# Minibinder variants against UPF0248 protein SAMN04488696_0926

The target is UPF0248 protein SAMN04488696_0926 from the Stenosarchaea group.

Target sequence: MSTAIRSKHPRDILNELKWKDGLDINECNIEYIHRGAPGNTKRISGDNIVDIGHSFFTLVPDTMIPYHRILKIRYKGETIYVKP

Starting binder sequence: NPIKISKKTEREVLKEIIKQGKKAEKKGKRKTLAFDFYDLDGNEIGLEVAFSFDENGKLILTFKFYAGNALILEFSMPFSELIQ

Predicted starting complex, target first:
């Protein structure tokens, strides 16, 4: 995955996965902070993302989450982002 | 509000809540908006704002504040009261 995804910021990574030829956002998994859930994290596939905005990404049906909540992104099983 | 935050943080969060509330009111659609910030004592605070409609079609905001992962405050108010 190192040659296909060059971005280091989650918003830019998600945009690459969505728009770059040869990549498929539906093949990614995102782990993020979800307060009140068991373990206070949640994992979702990229097909749950309905918008990649300036300050927030939006999950189905209409939950707006800031990018700093993203802890990990995996693409086809390979970890491509881990929050520092 | 017993959560003590900087005036800058309060203005930025409130600005986004109002922006999204106006969009929710115009479209008649529910949504949820998430924030994370630090209080004046350095504690990490999460805020979830849910936009919903009562039986008369009025937009109601429900605020959930988290200290870390623990829910510490929950209340609702009409959007009209927020913007007066």
């Amino acid at each position: 995955m190192s040659t296909a995804i060059r971005s280091k910021h989650p918003r830019d990574i998600l945009n690459e996965l969505k728009w770059k030829d040869g990549l498929d956002i539906n093949e990614c998994n995102i782990e993020y902070i979800h307060r009140g859930a068991p373990g206070n994290t949640k994992r979702i596939s990229g097909d749950n993302i309905v918008d990649i905005g300036h300050s927030f990404f939006t999950l189905v049906p209409d939950t707006m989450i800031p990018y700093h909540r993203i802890l990990k992104i995996r693409y086809k099983g390979e970890t491509i982002y881990v929050k520092p | 509000n017993p959560i003590k935050i900087s005036k800058k943080t309060e203005r930025e969060v409130l600005k986004e809540i109002i922006k999204q509330g106006k969009k929710a009111e115009k479209k008649g659609k529910r949504k949820t908006l998430a924030f994370d910030f630090y209080d004046l004592d350095g504690n990490e605070i999460g805020l979830e704002v849910a936009f919903s409609f009562d039986e008369n079609g009025k937009l109601i905001l429900t605020f959930k504040f988290y200290a870390g992962n623990a829910l510490i405050l929950e209340f609702s108010m009409p959007f009209s009261e927020l913007i007066q």

All structures and binding effects described here are predicted by computation, and none has been measured.

## D36G

The edit removes the side chain of D36, on the binder's first strand. This aspartate forms salt bridges with target R35 and R69, hydrogen-bonds to target H68, and rests against both H68 and R69.

The variant ranks worse, so the starting sequence remains the working design. It cannot be placed on the target with confidence, probably because glycine offers no negative charge to the two arginines.

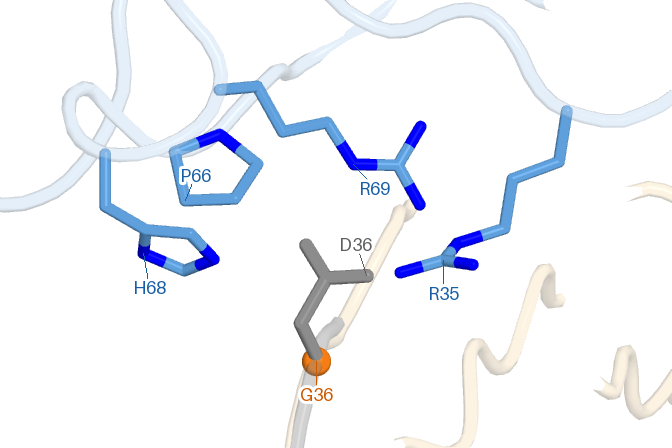
D36G laid onto the earlier design's pose, with the old side chain in gray, the new residue in orange, and target R35, P66, H68 and R69 in blue. Only one of the repeated predictions is pictured each time, with dashes for its possible hydrogen bonds; only those that persist from model to model count as bonds in the text.

## A34M

Binder A34, also on the first strand, becomes methionine. The alanine meets the target through a backbone-to-backbone hydrogen bond with M64.

Predicted affinity increases greatly, and this variant becomes the working design. Methionine keeps the backbone bond and also lies against target R69. Its long, flexible side chain probably covers surface that a methyl group cannot reach.

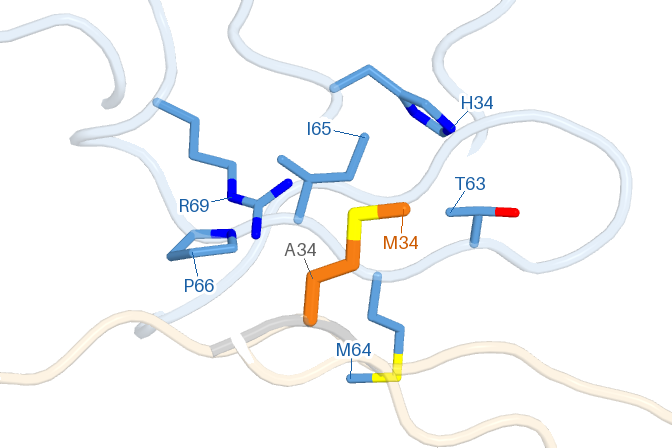
A34M with target H34, T63, M64, I65, P66 and R69.

## G46A

This edit adds a methyl group to G46, a residue on the binder's second strand that only grazes target R35.

The variant ranks far worse than the working design and is dropped. No reliable bound arrangement emerges, so the cause is uncertain. Glycine may leave room that the target arginine needs, in which case even a small side chain could crowd it.

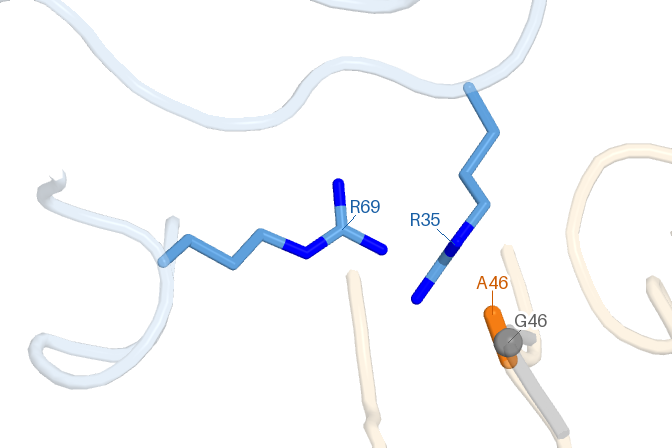
G46A with target R35 and R69.

## Q20G

Glycine replaces Q20, which sits on the binder's first helix and leans against target M64.

The edit is predicted to be very harmful and is not kept. Position 20 no longer holds a consistent contact, and binder E16 and L33 both lose their packing against target F56. Glycine removes a side chain and also tends to destabilize helices, and either effect could loosen this part of the interface.

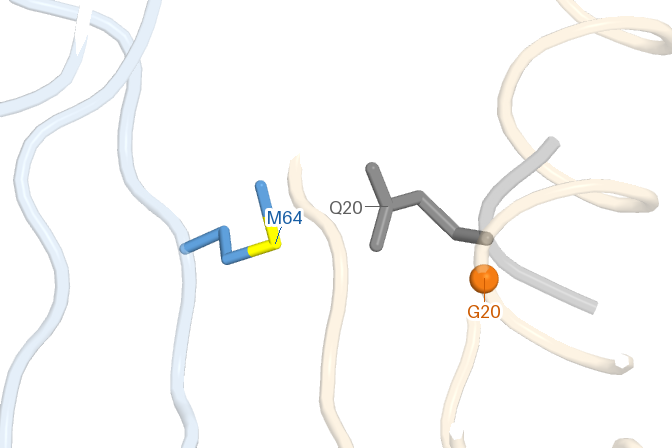
Q20G with target M64.

## N69L

Binder N69, a loop residue in contact with target N40, is changed to leucine, which is similar in size but nonpolar.

Predicted affinity decreases sharply, and the working design keeps its asparagine. Leucine still touches target N40, so the contacts alone do not explain the drop. The site may prefer a polar partner, or the loop may need a backbone shape that asparagine adopts more easily.

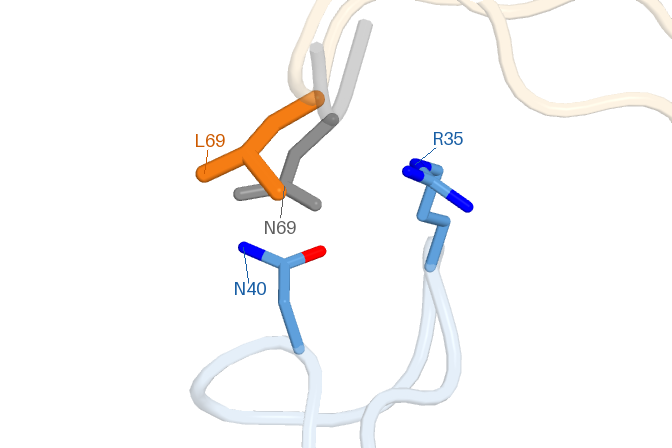
N69L with target R35 and N40.

## D36G again

Glycine replaces binder D36 once more, now with M34 nearby on the same strand. The aspartate in this working design still pairs with target R35 and R69 and hydrogen-bonds to target H68.

This variant ranks far worse and is set aside. As before, its position on the target is uncertain. The added methionine packing apparently cannot stand in for the aspartate's polar interactions.

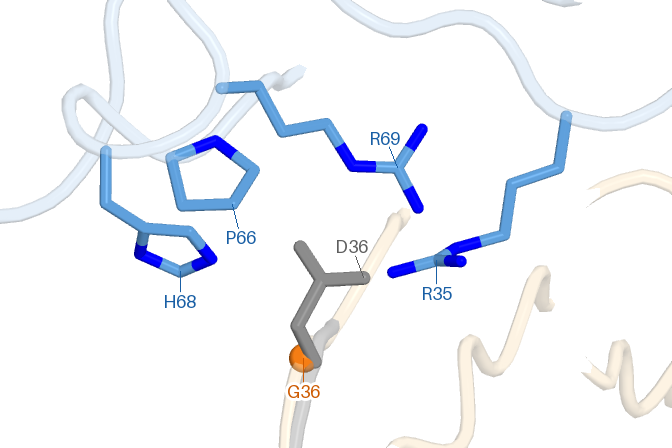
D36G laid onto the earlier design's pose, with target R35, P66, H68 and R69.

## R30P

Proline takes the place of R30, in the loop just before the binder's first strand. The arginine makes only glancing contact with target D62.

The edit is expected to help, and it joins A34M in the working design. Proline has equally little contact with target D62, so no new interaction accounts for the gain. Its ring restricts the backbone and may help hold the adjoining strand in position for pairing with the target.

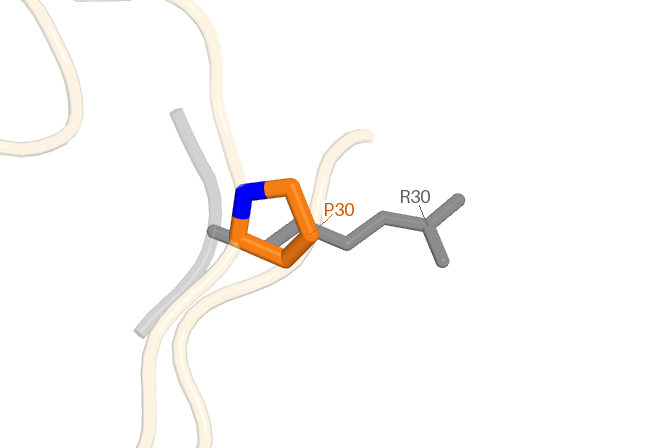
R30P, with no target residue close enough to be drawn.

## A70Y

A70, on the binder's fourth strand, has no consistent contact with the target. The edit gives it the large aromatic side chain of tyrosine.

Predicted affinity is about unchanged, and the working design retains alanine. Tyrosine does not engage the target either, which suggests that the extra bulk lies outside the interface.

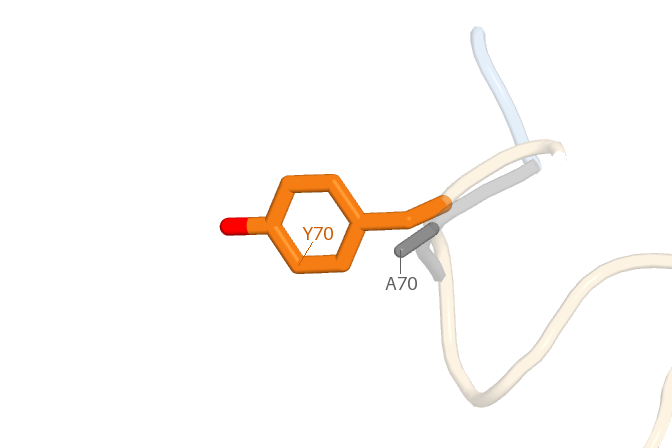
A70Y, with no target residue near enough to show.

## Q20R

Binder Q20, the helix residue that lies against target M64, becomes arginine, which is longer and positively charged.

The variant ranks worse, so glutamine stays. Arginine preserves the contact with target M64, leaving no lost interaction to explain the result. One possibility is that a charge is less welcome than a neutral amide beside this nonpolar side chain.

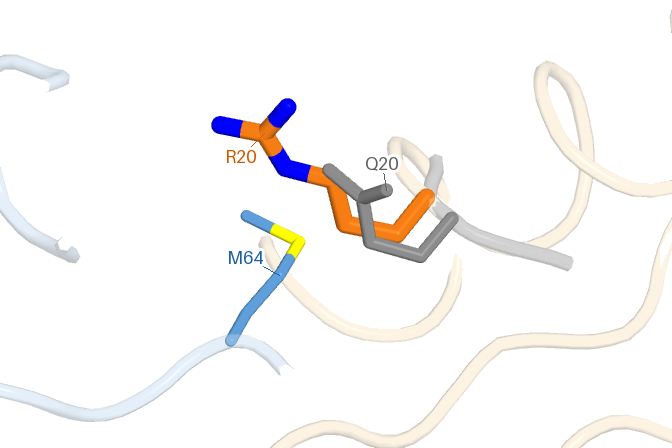
Q20R with target M64.

## Y66L

On the binder's third strand, Y66 rests against target R35. The edit exchanges its aromatic ring for the smaller, branched side chain of leucine.

A large decrease in predicted affinity follows, and the edit is discarded. Leucine still reaches target R35, but binder G68 loses its backbone hydrogen bond to that arginine, and binder N69 loses contact with target N40. Aromatic rings are good partners for arginine's flat charged group, so tyrosine may position it where the binder's neighboring loop can meet it.

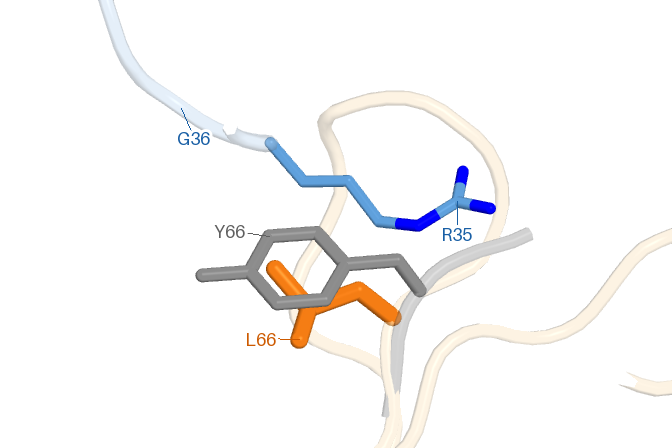
Y66L with target R35 and G36.

## D36L

Leucine replaces binder D36, the partner of target R35, H68 and R69. It branches at the same point as aspartate but has no charge.

The edit is expected to hurt badly and is not carried forward. The modelling gives no dependable placement for this variant. Filling the space appears insufficient, as leucine can form neither the salt bridges nor the side-chain hydrogen bond.

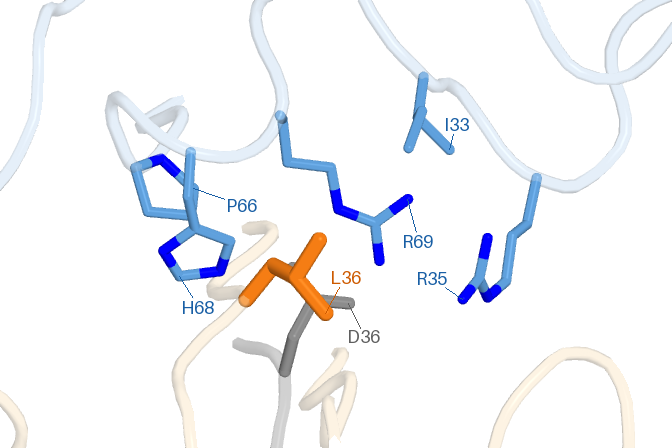
D36L with target I33, R35, P66, H68 and R69.

## E44K

E44, on the binder's second strand, forms a salt bridge with target R35. Changing it to lysine reverses its charge.

The variant ranks far worse, and the working design keeps glutamate. How the variant would sit on the target is unclear. The likely cause is that an attraction to target R35 turns into a repulsion, at a residue that several other binder contacts also involve.

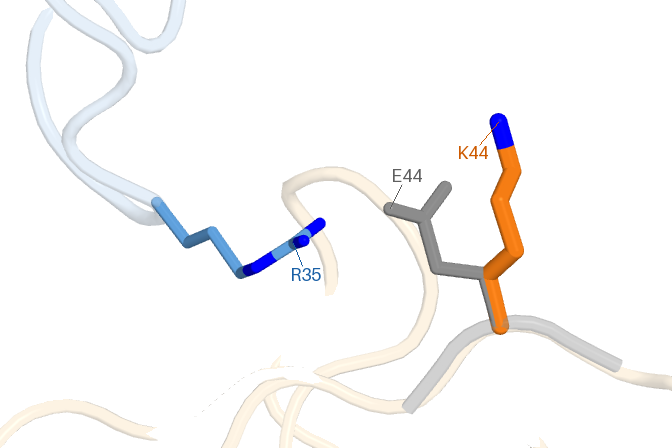
E44K laid onto the earlier design's pose, with target R35.

## D36P

Here proline is put into the binder's first strand in place of D36, which bridges target R35 and R69 and bonds to target H68.

Predicted affinity decreases steeply, and the variant is rejected. It yields no trustworthy model of the complex. Like glycine and leucine, proline lacks the carboxylate, and its constrained backbone and missing amide hydrogen may also distort the strand.

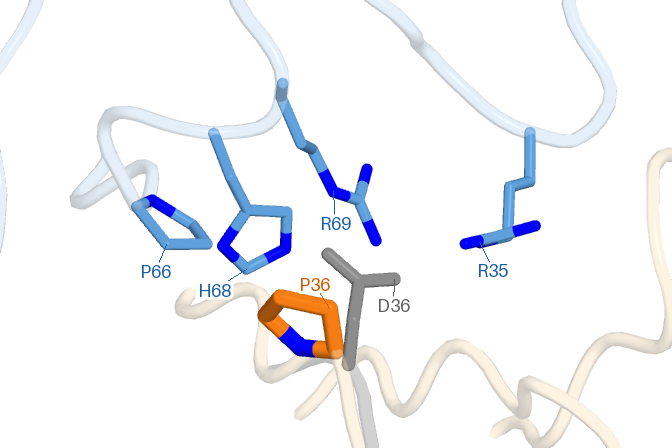
D36P laid onto the earlier design's pose, with target R35, P66, H68 and R69.

## F35L

Binder F35 lies between M34 and D36 on the first strand and contacts target F56. The edit makes it leucine, still hydrophobic but smaller.

This variant ranks better and becomes the working design, carrying A34M and R30P with it. Leucine maintains the contact with target F56, while binder M34 gains one with target H34. The smaller side chain may let the strand settle more closely against the target.

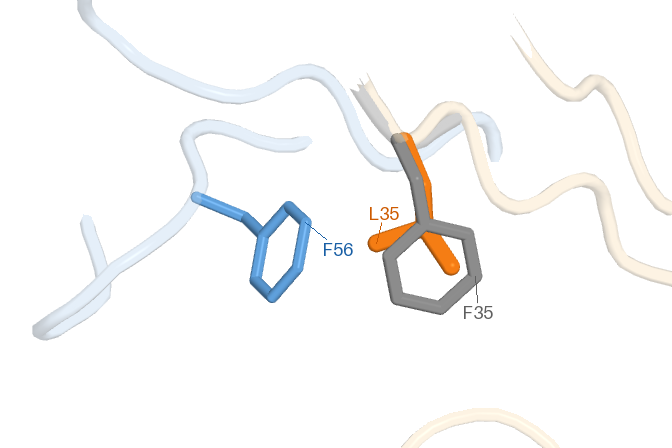
F35L with target F56.

## M34S

Binder M34 is shortened to serine. In the working design, the methionine touches target H34, I65 and R69, and its backbone hydrogen-bonds to that of target M64.

The edit is predicted to be strongly harmful, so methionine remains. Serine keeps only the backbone bond. Binder E48 gains a salt bridge with target R69, but binder E44 loses its own with target R35. Together with A34M, this suggests that the position needs a side chain long enough to pack against the target.

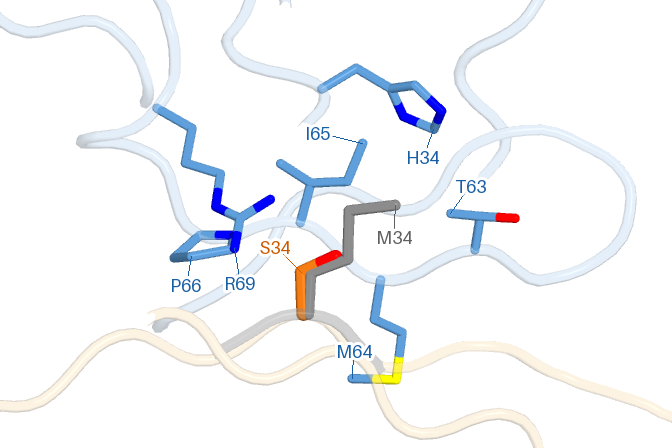
M34S with target H34, T63, M64, I65, P66 and R69.

## L73M

Methionine replaces L73, a residue on the binder's fourth strand with no lasting target contact.

The swap is predicted to be harmless but brings no clear gain, and it is not adopted. Methionine likewise makes no regular contact, as might be expected when one hydrophobic residue replaces another off the binding surface.

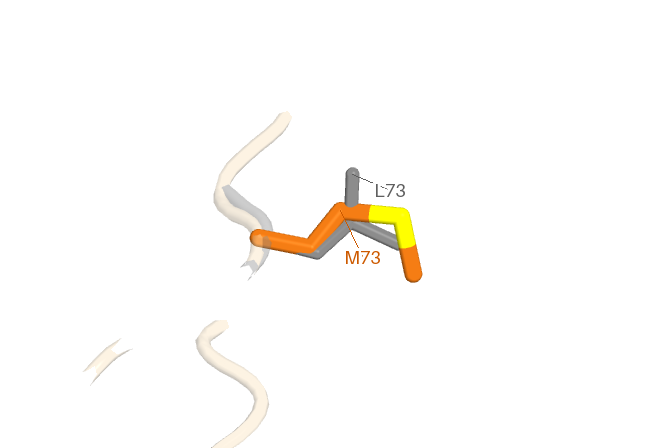
L73M, with no target residue close enough to appear.

## D36S

Binder D36 becomes serine, which is small and polar but neutral. In the working design, the aspartate forms salt bridges with target R35 and R69, and both touches and hydrogen-bonds to target H68.

The variant ranks far worse, leaving the working design as it is. Serine only brushes those three residues, and a new hydrogen bond from the backbone of binder L35 to target R69 does not make up the loss. A hydroxyl seems a poor substitute for a carboxylate, and the missing charge is common to every replacement tried here.

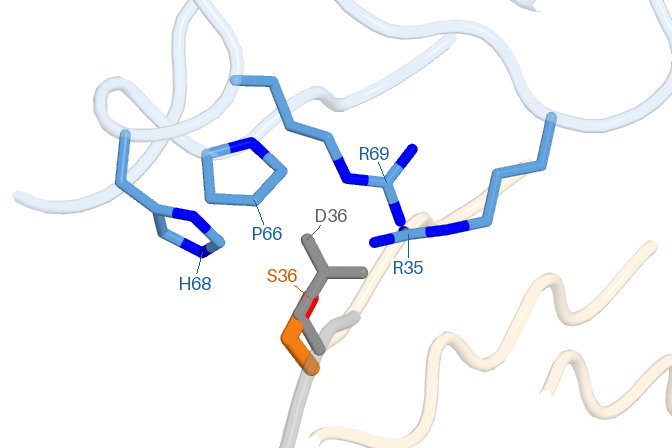
D36S with target R35, P66, H68 and R69.

## G46E

Glutamate replaces G46 on the binder's second strand, where the glycine now makes faint contact with target R35 and R69.

Predicted affinity decreases greatly, and glycine is retained. The glutamate lies against target R35 and forms a salt bridge with it, and binder N69 gains hydrogen bonds to target R35 and N40. However, binder D36 and E44 both lose their salt bridges to that arginine. The new side chain probably displaces it from its existing partners, which agrees with G46A in suggesting that this space should stay open.

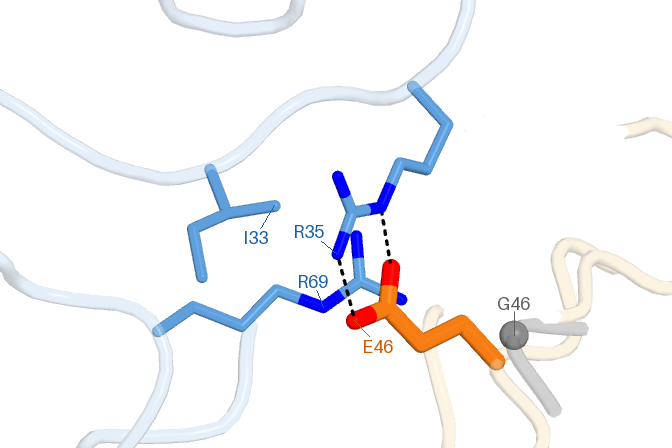
G46E with target I33, R35 and R69.

## Q20W

Binder Q20, which contacts target M64 from the first helix, becomes a bulky, uncharged tryptophan.

The variant ranks about the same, and the working design keeps glutamine. Tryptophan holds the contact with target M64, and binder K31 now touches that residue too, with no clear predicted benefit. Alongside Q20G and Q20R, this suggests that the position needs a side chain and tolerates bulk better than positive charge.

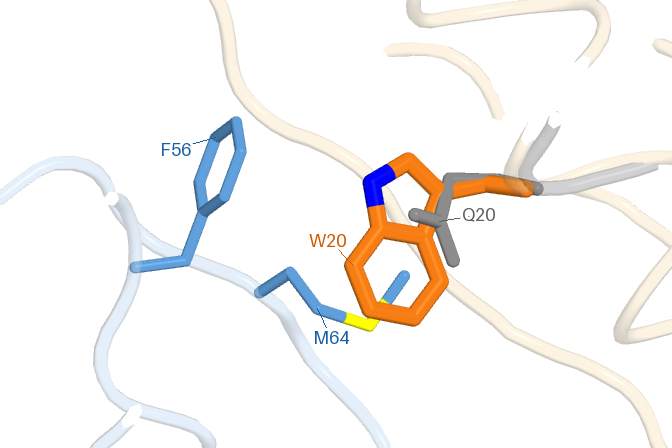
Q20W with target F56 and M64.

## The final design

The best design overall carries R30P, A34M and F35L. It ranks far better than the starting design, and its interface is predicted with confidence.

Final binder sequence: NPIKISKKTEREVLKEIIKQGKKAEKKGKPKTLMLDFYDLDGNEIGLEVAFSFDENGKLILTFKFYAGNALILEFSMPFSELIQ

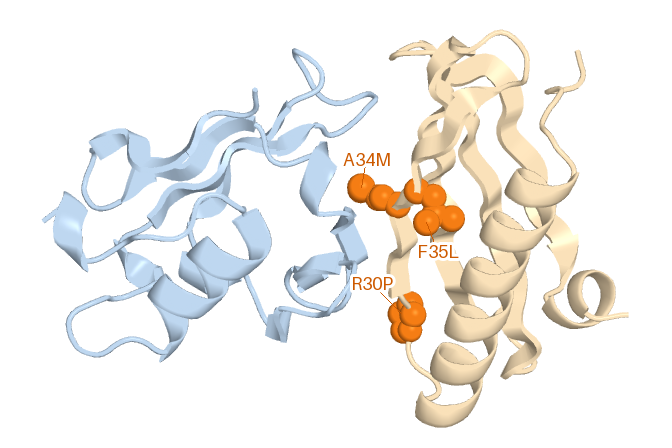
The whole final complex, with the target in pale blue, the binder in pale orange, and the side chains that differ from the start as orange spheres.

## What this target wants from a binder

The predictions favor a binder strand that pairs with the target's backbone, binder T32 with target D62 and M64, and binder M34 with target M64. At binder position 34, the long methionine side chain reaches target H34, I65 and R69 and ranks far above alanine or serine. Proline is preferred to arginine at binder position 30, perhaps because it stiffens the preceding loop.

Target F56 and M64 offer a nonpolar patch, covered by binder E16, Q20, L33 and L35. Leucine ranks above phenylalanine at binder position 35, while position 20 does best with an uncharged side chain that reaches the target, either glutamine or tryptophan.

Around target R35, H68 and R69, the predictions favor well-placed acids: binder D36 engaging all three, and binder E44 as another partner for target R35. They also favor an aromatic Y66 on the binder against that arginine, followed by a loop in which the G68 backbone bonds to it and N69 meets target N40.

In the binder, the changes predicted to hurt most are removing or reversing those acidic charges, shortening positions 20 or 34, putting leucine at 66 or 69, and adding a side chain at G46, even one that makes its own salt bridge. The edits tried at binder positions 70 and 73, which lack consistent target contacts, make little predicted difference.